The target was ribonuclease VapC from Actinomycetales bacterium mxb001.

Target sequence: MIVPDVNLLLYAMNYDSDQHEAAWTWWESAQHGPERIGLAWSVITAYIRLTTSPVVMPRPLSVEQATADARSWTESPLTDMLVPGSEHLHVMERLLDEAGNGGELTSDAHLAALAMENAGTVFSTDHDFARFPSIRWVNPLDR

Starting antibody Fv, numbered sequentially along each chain: VH: EVQLQESGPSLVKPSQTLSLTCSVTGDSSTSAYWNWIRKFPGNKLEYMGYIFKYDRTRYNPSLESRISITRDTSKNQYYLQLNSVTTEDTATYFCARLGGPVYVFYWGQGTTLTVSS VL: QAVVTQESALTTSPGETVTLTCRSSTGAVTTNNFANWVQEKPDHLFTGLIGGTSNRAPGVPARFSGSLIGDKAALTITGAQTEDEAIYFCALNLNKIYVFGGGTKLTVL

The predicted pose of the binder on its target:
Amino acid sequence: MIVPDVNLLLYAMNYDSDQHEAAWTWWESAQHGPERIGLAWSVITAYIRLTTSPVVMPRPLSVEQATADARSWTESPLTDMLVPGSEHLHVMERLLDEAGNGGELTSDAHLAALAMENAGTVFSTDHDFARFPSIRWVNPLDR
Amino acid sequence: EVQLQESGPSLVKPSQTLSLTCSVTGDSSTSAYWNWIRKFPGNKLEYMGYIFKYDRTRYNPSLESRISITRDTSKNQYYLQLNSVTTEDTATYFCARLGGPVYVFYWGQGTTLTVSS
Amino acid sequence: QAVVTQESALTTSPGETVTLTCRSSTGAVTTNNFANWVQEKPDHLFTGLIGGTSNRAPGVPARFSGSLIGDKAALTITGAQTEDEAIYFCALNLNKIYVFGGGTKLTVL
């Protein structure tokens, strides 16, 4: 199961980014299988917030455009919407303990915990995921 | 399967605007690069540019002052305009989709356009 | 301006393996150049064969493969057939714009 972080989706939709074409081709390929995609609602809400922000995007999307993107992903037959299980907080505590820190890692630990609960791999350009030795993490843009 | 068909005039006079239409069937997705490519006499290919999601465009710098690519998603069509044409713009013009999991060009049939007085 | 260079012509025989190459004037070809291979047959019949360096398009025979060899993109035809006689173009994404090579005319005798 492919569990994408928001940074890859931002690159895929930020046409002005140097990483746009690599991220977009990766994301397009991922959406055609054979692996299933696990989407977190925290990633979807971050996507909508960040792509509509003129601070983040040189050319921000409208809300209609950002939600249309999100809808195409959440309604895909290959997509599973990930929700925390009954042990989610325990999984997060273990991950944060392995990293030896909280703070900004807390949202990364949430995504990592969702991936662990679903036997998934986190796909992200954020090297902070290397601080969780118990998870599988791949940066698909590393060549 | 995606199919692309070019249409437009076969003859244009120098200094006029060349206008071509690409009609797309089998895939109306906006999540692809919709390209124009031309083949000159002598078998040389030139990439002209694309239109992408949310009407984002990118053009070959050699054409940037003269080219416009636009789209009408309700008709499932996209368009090429090339201003101020010369006889050097005589070519076979192709529309092509770039996308999908393979990231390969899917080519139209081509339409030959002659620029002549 | 960037130039993409291919062999002008190659000759092979049915059953032989032939490799076509694609070089960039801007440096080594990598997967970030998204090499594309296209076959042209008579009457402007263009067929996409390989995209993203090595991904074979649906319906393209398994004898066609794409790779990187040294600093070049490569198209290999393993066990060439008479119907493979065509012109083969490569395209490389160079600074967000595709650039086509001059094409390789493959003759199968």
């Amino acid at each position: 199961m492919i569990v994408p972080d928001v940074n890859l989706l931002l690159y895929a939709m930020n046409y002005d980014s140097d990483q746009h074409e690599a991220a977009w081709t990766w994301w397009e390929s991922a959406q055609h299988g054979p692996e299933r995609i696990g989407l977190a609602w925290s990633v979807i809400t971050a996507y909508i917030r960040l792509t509509t922000s003129p601070v983040v995007m040189p050319r921000p999307l409208s809300v209609e455009q950002a939600t249309a993107d999100a809808r195409s992903w959440t309604e895909s037959p290959l997509t599973d919407m990930l929700v925390p299980g009954s042990e989610h907080l325990h999984v997060m505590e273990r991950l944060l303990d392995e990293a030896g820190n909280g703070g900004e890692l807390t949202s990364d630990a949430h995504l990592a915990a969702l991936a662990m609960e679903n036997a998934g791999t986190v796909f992200s350009t954020d090297h902070d995921f290397a601080r969780f030795p118990s998870i599988r993490w791949v940066n698909p843009l590393d060549r | 399967e995606v199919q692309l068909q070019e249409s437009g005039p076969s003859l244009v006079k120098p200094s006029q605007t060349l206008s071509l239409t690409c009609s797309v069937t089998g895939d109306s997705s906006t999540s692809a690069y919709w390209n124009w490519i031309r083949k000159f006499p002598g078998n040389k290919l030139e990439y002209m540019g694309y239109i992408f999601k949310y009407d984002r465009t990118r053009y070959n710098p050699s054409l940037e002052s003269r080219i416009s690519i636009t789209r009408d998603t309700s008709k499932n069509q996209y368009y090429l305009q090339l201003n101020s044409v010369t006889t050097e713009d005589t070519a076979t013009y192709f529309c092509a989709r770039l996308g999908g999991p393979v990231y390969v060009f899917y080519w139209g049939q081509g339409t030959t356009l002659t620029v002549s007085s | 301006q960037a130039v993409v260079t291919q062999e002008s012509a190659l000759t092979t025989s049915p059953g032989e393996t032939v490799t076509l190459t694609c070089r960039s004037s801007t440096g080594a070809v990598t997967t970030n150049n998204f090499a594309n291979w296209v076959q042209e047959k008579p009457d402007h019949l263009f067929t996409g064969l390989i995209g993203g360096t090595s991904n074979r398009a649906p319906g393209v025979p398994a004898r066609f493969s794409g790779s990187l060899i040294g600093d070049k993109a490569a198209l290999t035809i393993t066990g060439a057939q008479t119907e493979d006689e065509a012109i083969y173009f490569c395209a490389l994404n160079l600074n967000k714009i595709y650039v086509f090579g001059g094409g390789t005319k493959l003759t199968v005798l």

All structures and binding effects here came from computation, and none was measured in an experiment.

## Light-chain Phe34

We begin in CDR-L1, with light-chain phenylalanine 34 to isoleucine. The ring had rested against Glu21, Ala22 and Thr25 on a target helix. This variant was predicted to bind far worse than the parent sequence, meaning the best design up to that point. Isoleucine kept only Glu21, and although light-chain Lys96 gained contacts elsewhere, the broad ring probably covered this helix in a way a branched side chain could not.

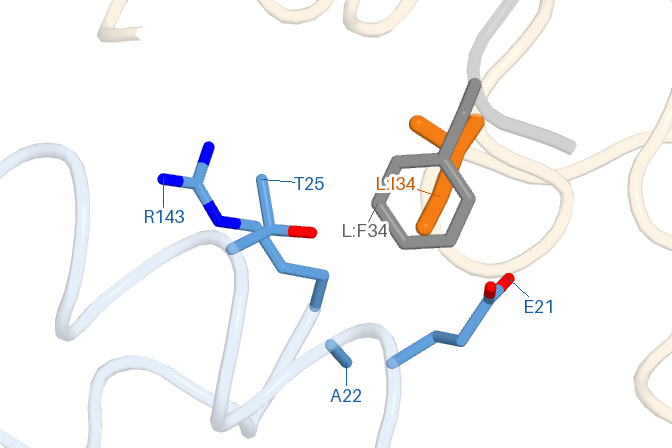
Light-chain phenylalanine 34 to isoleucine near target Glu21, Ala22 and Thr25, with the old side chain gray, the new one orange and target residues blue. Dashes in these pictures mark polar contacts in a single prediction; only those that persist from model to model count as bonds in the text.

## Light-chain Lys96

Next came lysine 96 to glycine in CDR-L3, where the lysine had hydrogen-bonded to the backbone of target Ser17. The predicted effect was strongly negative. Glycine only grazed Glu21, and heavy-chain Thr57 lost its backbone hydrogen bond to target Tyr15. A long, positive side chain seemed to suit this acidic stretch of the target.

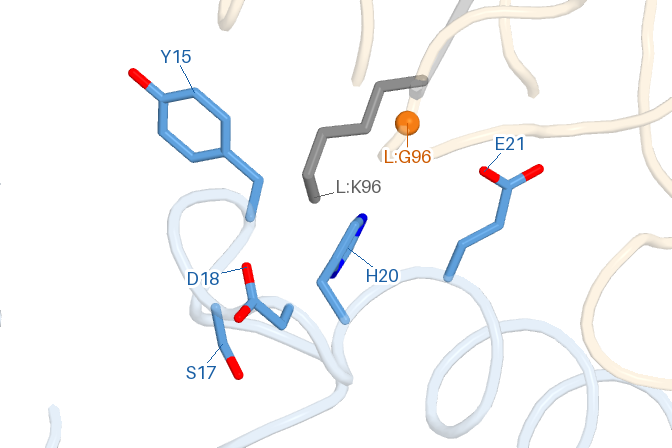
Light-chain lysine 96 to glycine near target Ser17, Asp18 and Glu21.

## Heavy-chain Gly100 and light-chain Tyr98

This variant paired heavy-chain glycine 100 to glutamate with light-chain tyrosine 98 to serine. The original residues had merely brushed target Glu28 and Glu21, respectively. The pair came out behind in the prediction. The new glutamate lay against Glu28, the serine found no lasting contact, and heavy-chain Pro101 left target His32. Neighboring negative charges may have been costly, but the substitutions were not tested separately.

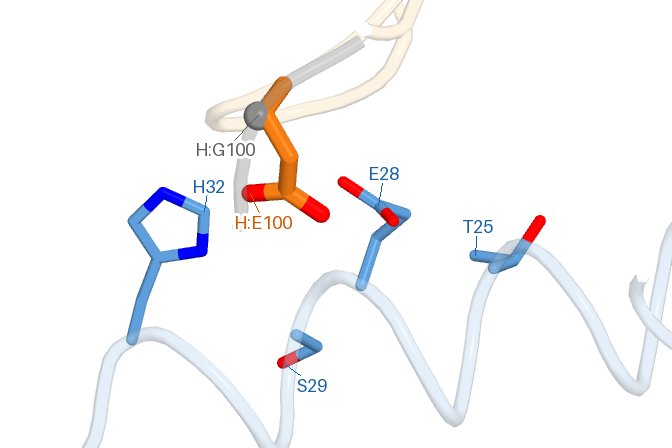
Heavy-chain glycine 100 to glutamate near target Glu28 and His32.

## Heavy-chain Tyr103

Now consider tyrosine 103 to alanine in CDR-H3. The tyrosine had hydrogen-bonded to target Glu21 and packed against it, Trp24 and Thr25. The prediction was essentially unchanged, and the parent sequence stayed. Alanine retained only Trp24, and light-chain Phe34 lost Thr25. However, the backbones of heavy-chain Gly100 and Pro101 gained hydrogen bonds to target Glu28 and Ser29, perhaps offsetting those losses.

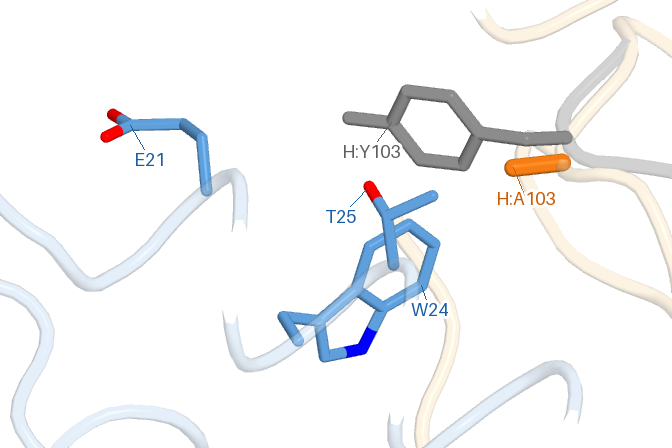
Heavy-chain tyrosine 103 to alanine near target Glu21, Trp24 and Thr25.

## Heavy-chain Tyr54

In CDR-H2, the substitution was tyrosine 54 to threonine. The tyrosine had leaned on target Leu61, Gln65 and Asp69, hydrogen-bonding to Asp69 and the Gln65 backbone. The variant fell far behind in the prediction. The complex could not be placed reliably, so its contacts were unknown, but threonine was plausibly too short to span this patch.

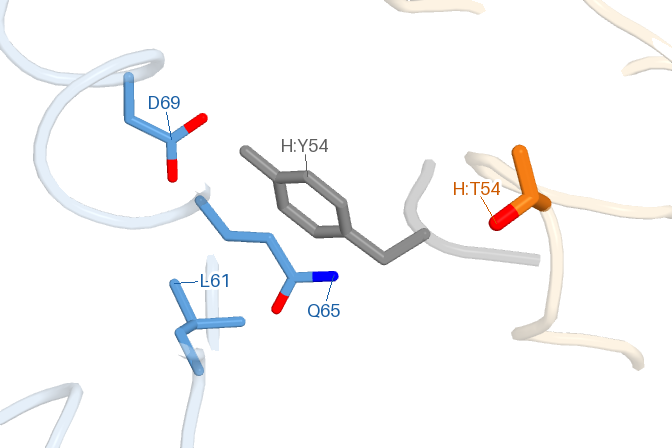
Heavy-chain tyrosine 54 to threonine, overlaid on the earlier design's pose, near target Leu61, Gln65 and Asp69.

## Heavy-chain Tyr54 and light-chain Tyr98

Here, heavy-chain tyrosine 54 to phenylalanine came with light-chain tyrosine 98 to arginine. The first tyrosine had made the contacts just described, while the second had skimmed target Glu21. The predicted effect was about neutral, and neither substitution was kept.

Phenylalanine preserved the packing without the hydrogen bonds, and arginine formed a salt bridge with Glu21. Light-chain Lys96 also traded target Ser17 for Asp16 and Asp18. Set beside the threonine result, this suggested that the ring mattered more than its hydroxyl, although the arginine could have masked a loss.

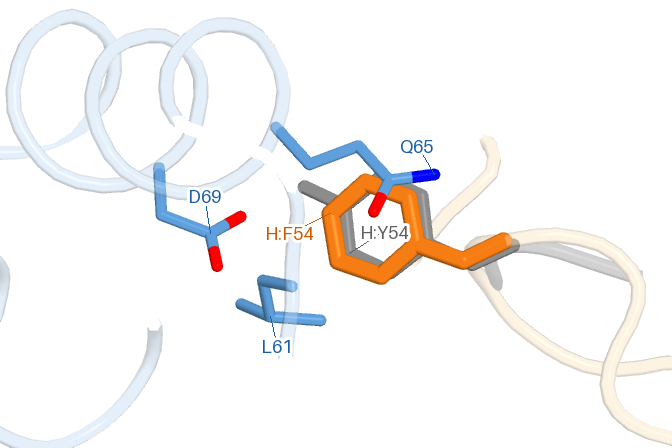
Heavy-chain tyrosine 54 to phenylalanine near target Leu61, Gln65 and Asp69.

## Heavy-chain Ser31 and Tyr103

Two heavy-chain substitutions followed, serine 31 to arginine and tyrosine 103 to glycine. The CDR-H1 serine had lightly touched target Trp24 and Glu28, and the tyrosine had covered Glu21, Trp24 and Thr25. This variant was predicted to bind worse. Arginine gained a salt bridge to Glu28 and a hydrogen bond to Gln31, while glycine held no stable contact. Emptying position 103 may have outweighed those gains, though either substitution could have been responsible.

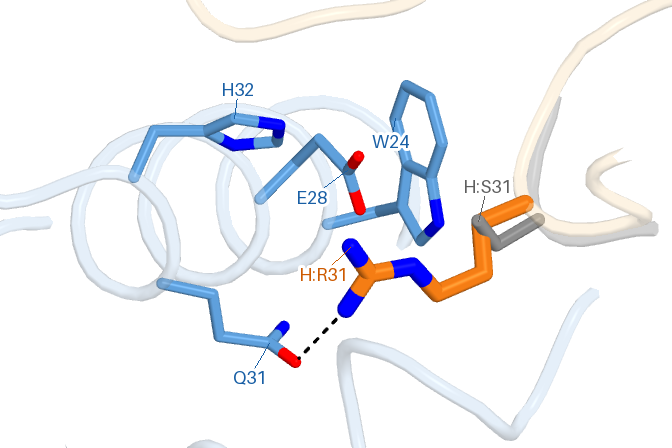
Heavy-chain serine 31 to arginine near target Trp24, Glu28 and Gln31.

## Heavy-chain Tyr103 again

Then came heavy-chain tyrosine 103 to isoleucine, again replacing the ring that had contacted target Glu21, Trp24 and Thr25. The predicted effect was positive, and this variant became the parent sequence.

Isoleucine gave up Glu21 and nestled against Trp24, Thr25 and Glu28. The two CDR-H3 backbone hydrogen bonds seen with alanine reappeared, joined by one from the heavy-chain Ser31 backbone to Trp24. A medium-sized hydrophobic side chain probably let the loop settle against the helix while supplying packing that alanine lacked.

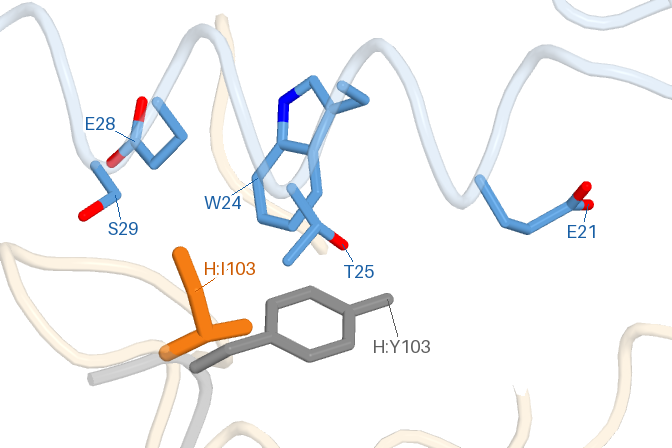
Heavy-chain tyrosine 103 to isoleucine near target Trp24, Thr25 and Glu28.

## Heavy-chain Phe52 and Lys53

Back in CDR-H2, phenylalanine 52 to threonine was combined with lysine 53 to threonine. The phenylalanine had sat against target Tyr15, His20 and Trp24, and the lysine had touched Met13 and formed a salt bridge with Asp69. Predicted binding was far worse, and no trustworthy pose emerged. Losing both aromatic packing and a charge pair was a likely cause, though their shares could not be separated.

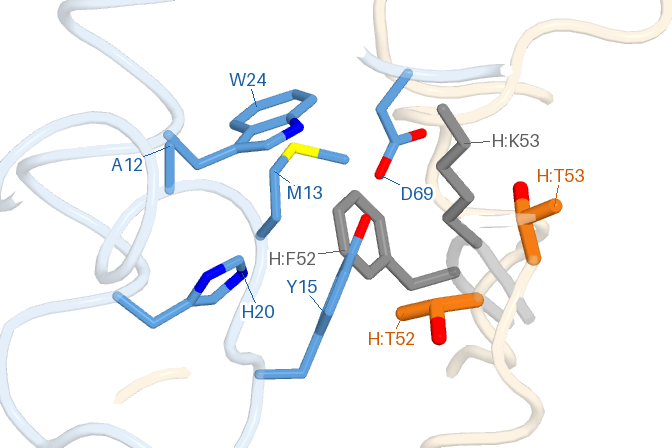
Heavy-chain phenylalanine 52 to threonine and lysine 53 to threonine near target Tyr15, His20, Trp24 and Asp69.

## Heavy-chain Arg56

Further along that loop was arginine 56 to glycine. The arginine had packed against target Tyr15 and Arg59 and hydrogen-bonded to the Arg59 backbone, bringing two positive charges close together. The variant came out ahead in the prediction and was carried forward.

Glycine made only slight contact with Tyr15. Heavy-chain Arg58 gained a salt bridge to target Asp16, and hydrogen bonds to Tyr15 from heavy-chain Thr57 and Arg58 gave way to one from light-chain Lys96. Relief of charge repulsion probably helped, as might the added flexibility.

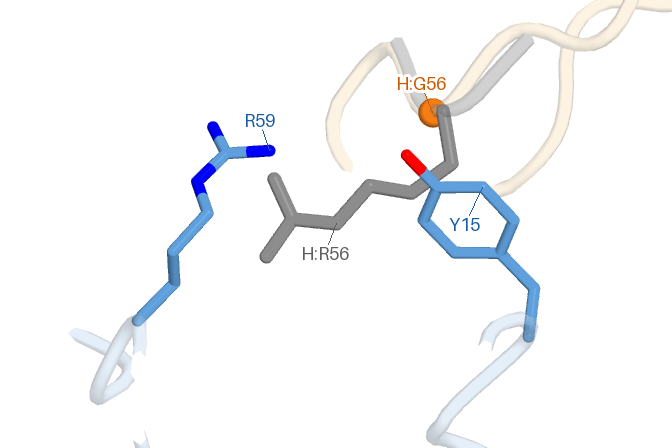
Heavy-chain arginine 56 to glycine near target Tyr15 and Arg59.

## Light-chain Asn93

In CDR-L3, asparagine 93 to tyrosine replaced a residue that by now only brushed target Glu21. The predicted effect was negative. Tyrosine packed against Glu21 and hydrogen-bonded to it, but heavy-chain Tyr50 lost target Tyr15, and light-chain Lys96 lost its hydrogen bonds to the Tyr15 and Ser17 backbones. The larger ring may have unsettled its neighbors.

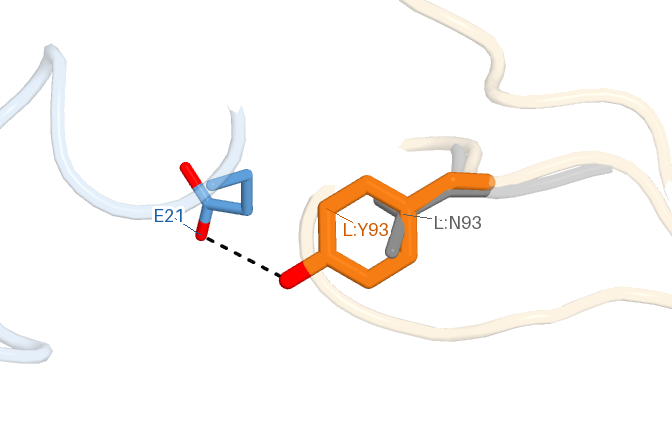
Light-chain asparagine 93 to tyrosine near target Glu21.

## Heavy-chain Tyr33 and light-chain Asn93

Light-chain asparagine 93 to tyrosine was then paired with heavy-chain tyrosine 33 to lysine. The asparagine had grazed target Glu21, while the CDR-H1 tyrosine had hydrogen-bonded to His20 and rested on Trp24. This variant was predicted to bind better, and both substitutions entered the parent sequence.

Lysine kept the His20 hydrogen bond, lay along His20 and Trp24, and added a salt bridge to Glu21, against which light-chain Tyr93 packed. Heavy-chain Phe52, Arg58 and Leu98 gained contacts with target Met13, Tyr15 and Trp24, respectively. The contacts lost with Tyr93 alone were lost here too, so the lysine made the difference, probably through its charge. It was never tested without Tyr93.

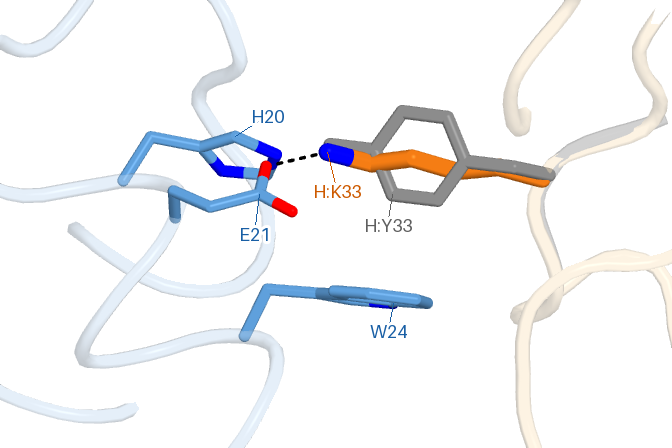
Heavy-chain tyrosine 33 to lysine near target His20, Glu21 and Trp24.

## Heavy-chain Arg58

We turn to heavy-chain arginine 58 to methionine. The arginine had formed a salt bridge with target Asp16 and a hydrogen bond to the Tyr15 backbone. The variant came out roughly level in the prediction, and arginine stayed. Methionine lost both interactions and scarcely reached Tyr15, so the contacts did not explain the tie.

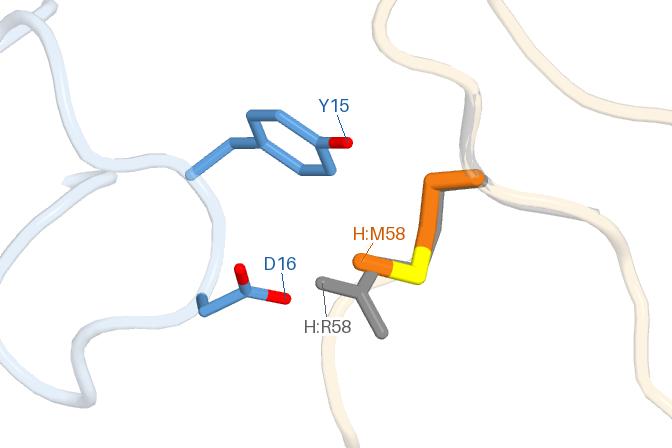
Heavy-chain arginine 58 to methionine near target Tyr15 and Asp16.

## Heavy-chain Ser31 and Gly99

This heavy-chain pair was serine 31 to proline and glycine 99 to methionine. The serine had hydrogen-bonded to target Glu28 and, through its backbone, to Trp24, while the glycine had grazed both. The predicted effect was strongly negative. Each new residue made only glancing contact with Trp24 and Glu28. Lost hydrogen bonds, proline's rigidity or crowding by methionine could each have contributed.

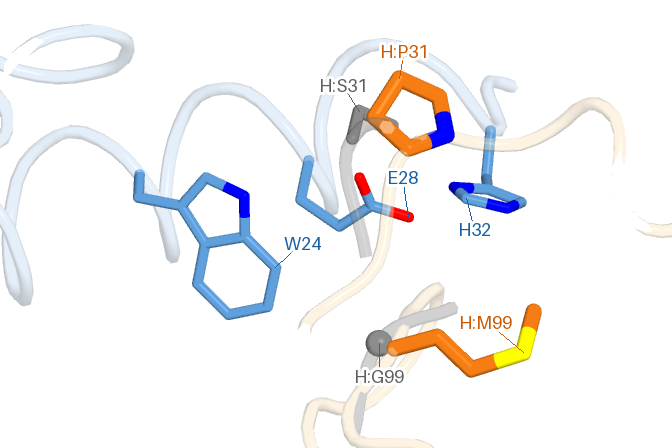
Heavy-chain serine 31 to proline and glycine 99 to methionine near target Trp24 and Glu28.

## The resulting design

The best design carried heavy-chain tyrosine 33 to lysine, arginine 56 to glycine and tyrosine 103 to isoleucine, plus light-chain asparagine 93 to tyrosine. It was predicted to bind far better than the starting antibody, with a confidently modelled interface.

Final sequence: VH: EVQLQESGPSLVKPSQTLSLTCSVTGDSSTSAKWNWIRKFPGNKLEYMGYIFKYDGTRYNPSLESRISITRDTSKNQYYLQLNSVTTEDTATYFCARLGGPVIVFYWGQGTTLTVSS VL: QAVVTQESALTTSPGETVTLTCRSSTGAVTTNNFANWVQEKPDHLFTGLIGGTSNRAPGVPARFSGSLIGDKAALTITGAQTEDEAIYFCALYLNKIYVFGGGTKLTVL

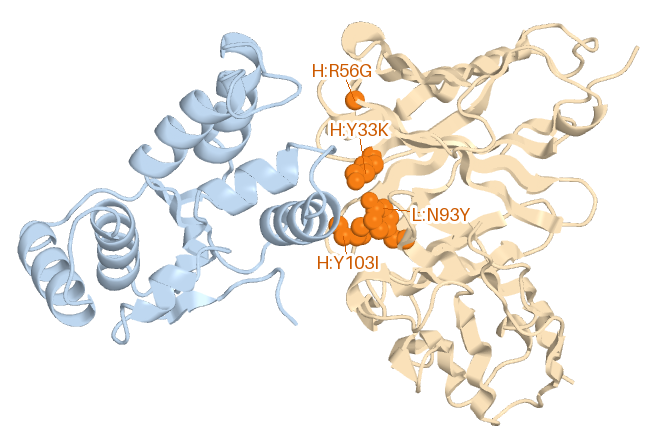
The whole final complex, with the target pale blue, the binder pale orange and side chains that differ from the start as orange spheres.

So what did this target want? Along its helix from His20 to His32, the predictions favored an aromatic ring at light-chain 34, a compact hydrophobic residue at heavy-chain 103, and lysine at heavy-chain 33 reaching Glu21, alongside light-chain Tyr93. They also favored a ring at heavy-chain 54 over target Leu61, Gln65 and Asp69, the heavy-chain Phe52 and Lys53 pair, and light-chain Lys96 beside the acidic loop. Heavy-chain 58 appeared more tolerant.

The predictions argued against shrinking those anchors, placing a positive charge at heavy-chain 56 beside target Arg59, or adding light-chain Tyr93 alone. More tentatively, since the evidence came from paired substitutions, they favored keeping heavy-chain Ser31, Gly99 and Gly100 small and avoiding a negative charge opposite target Glu28.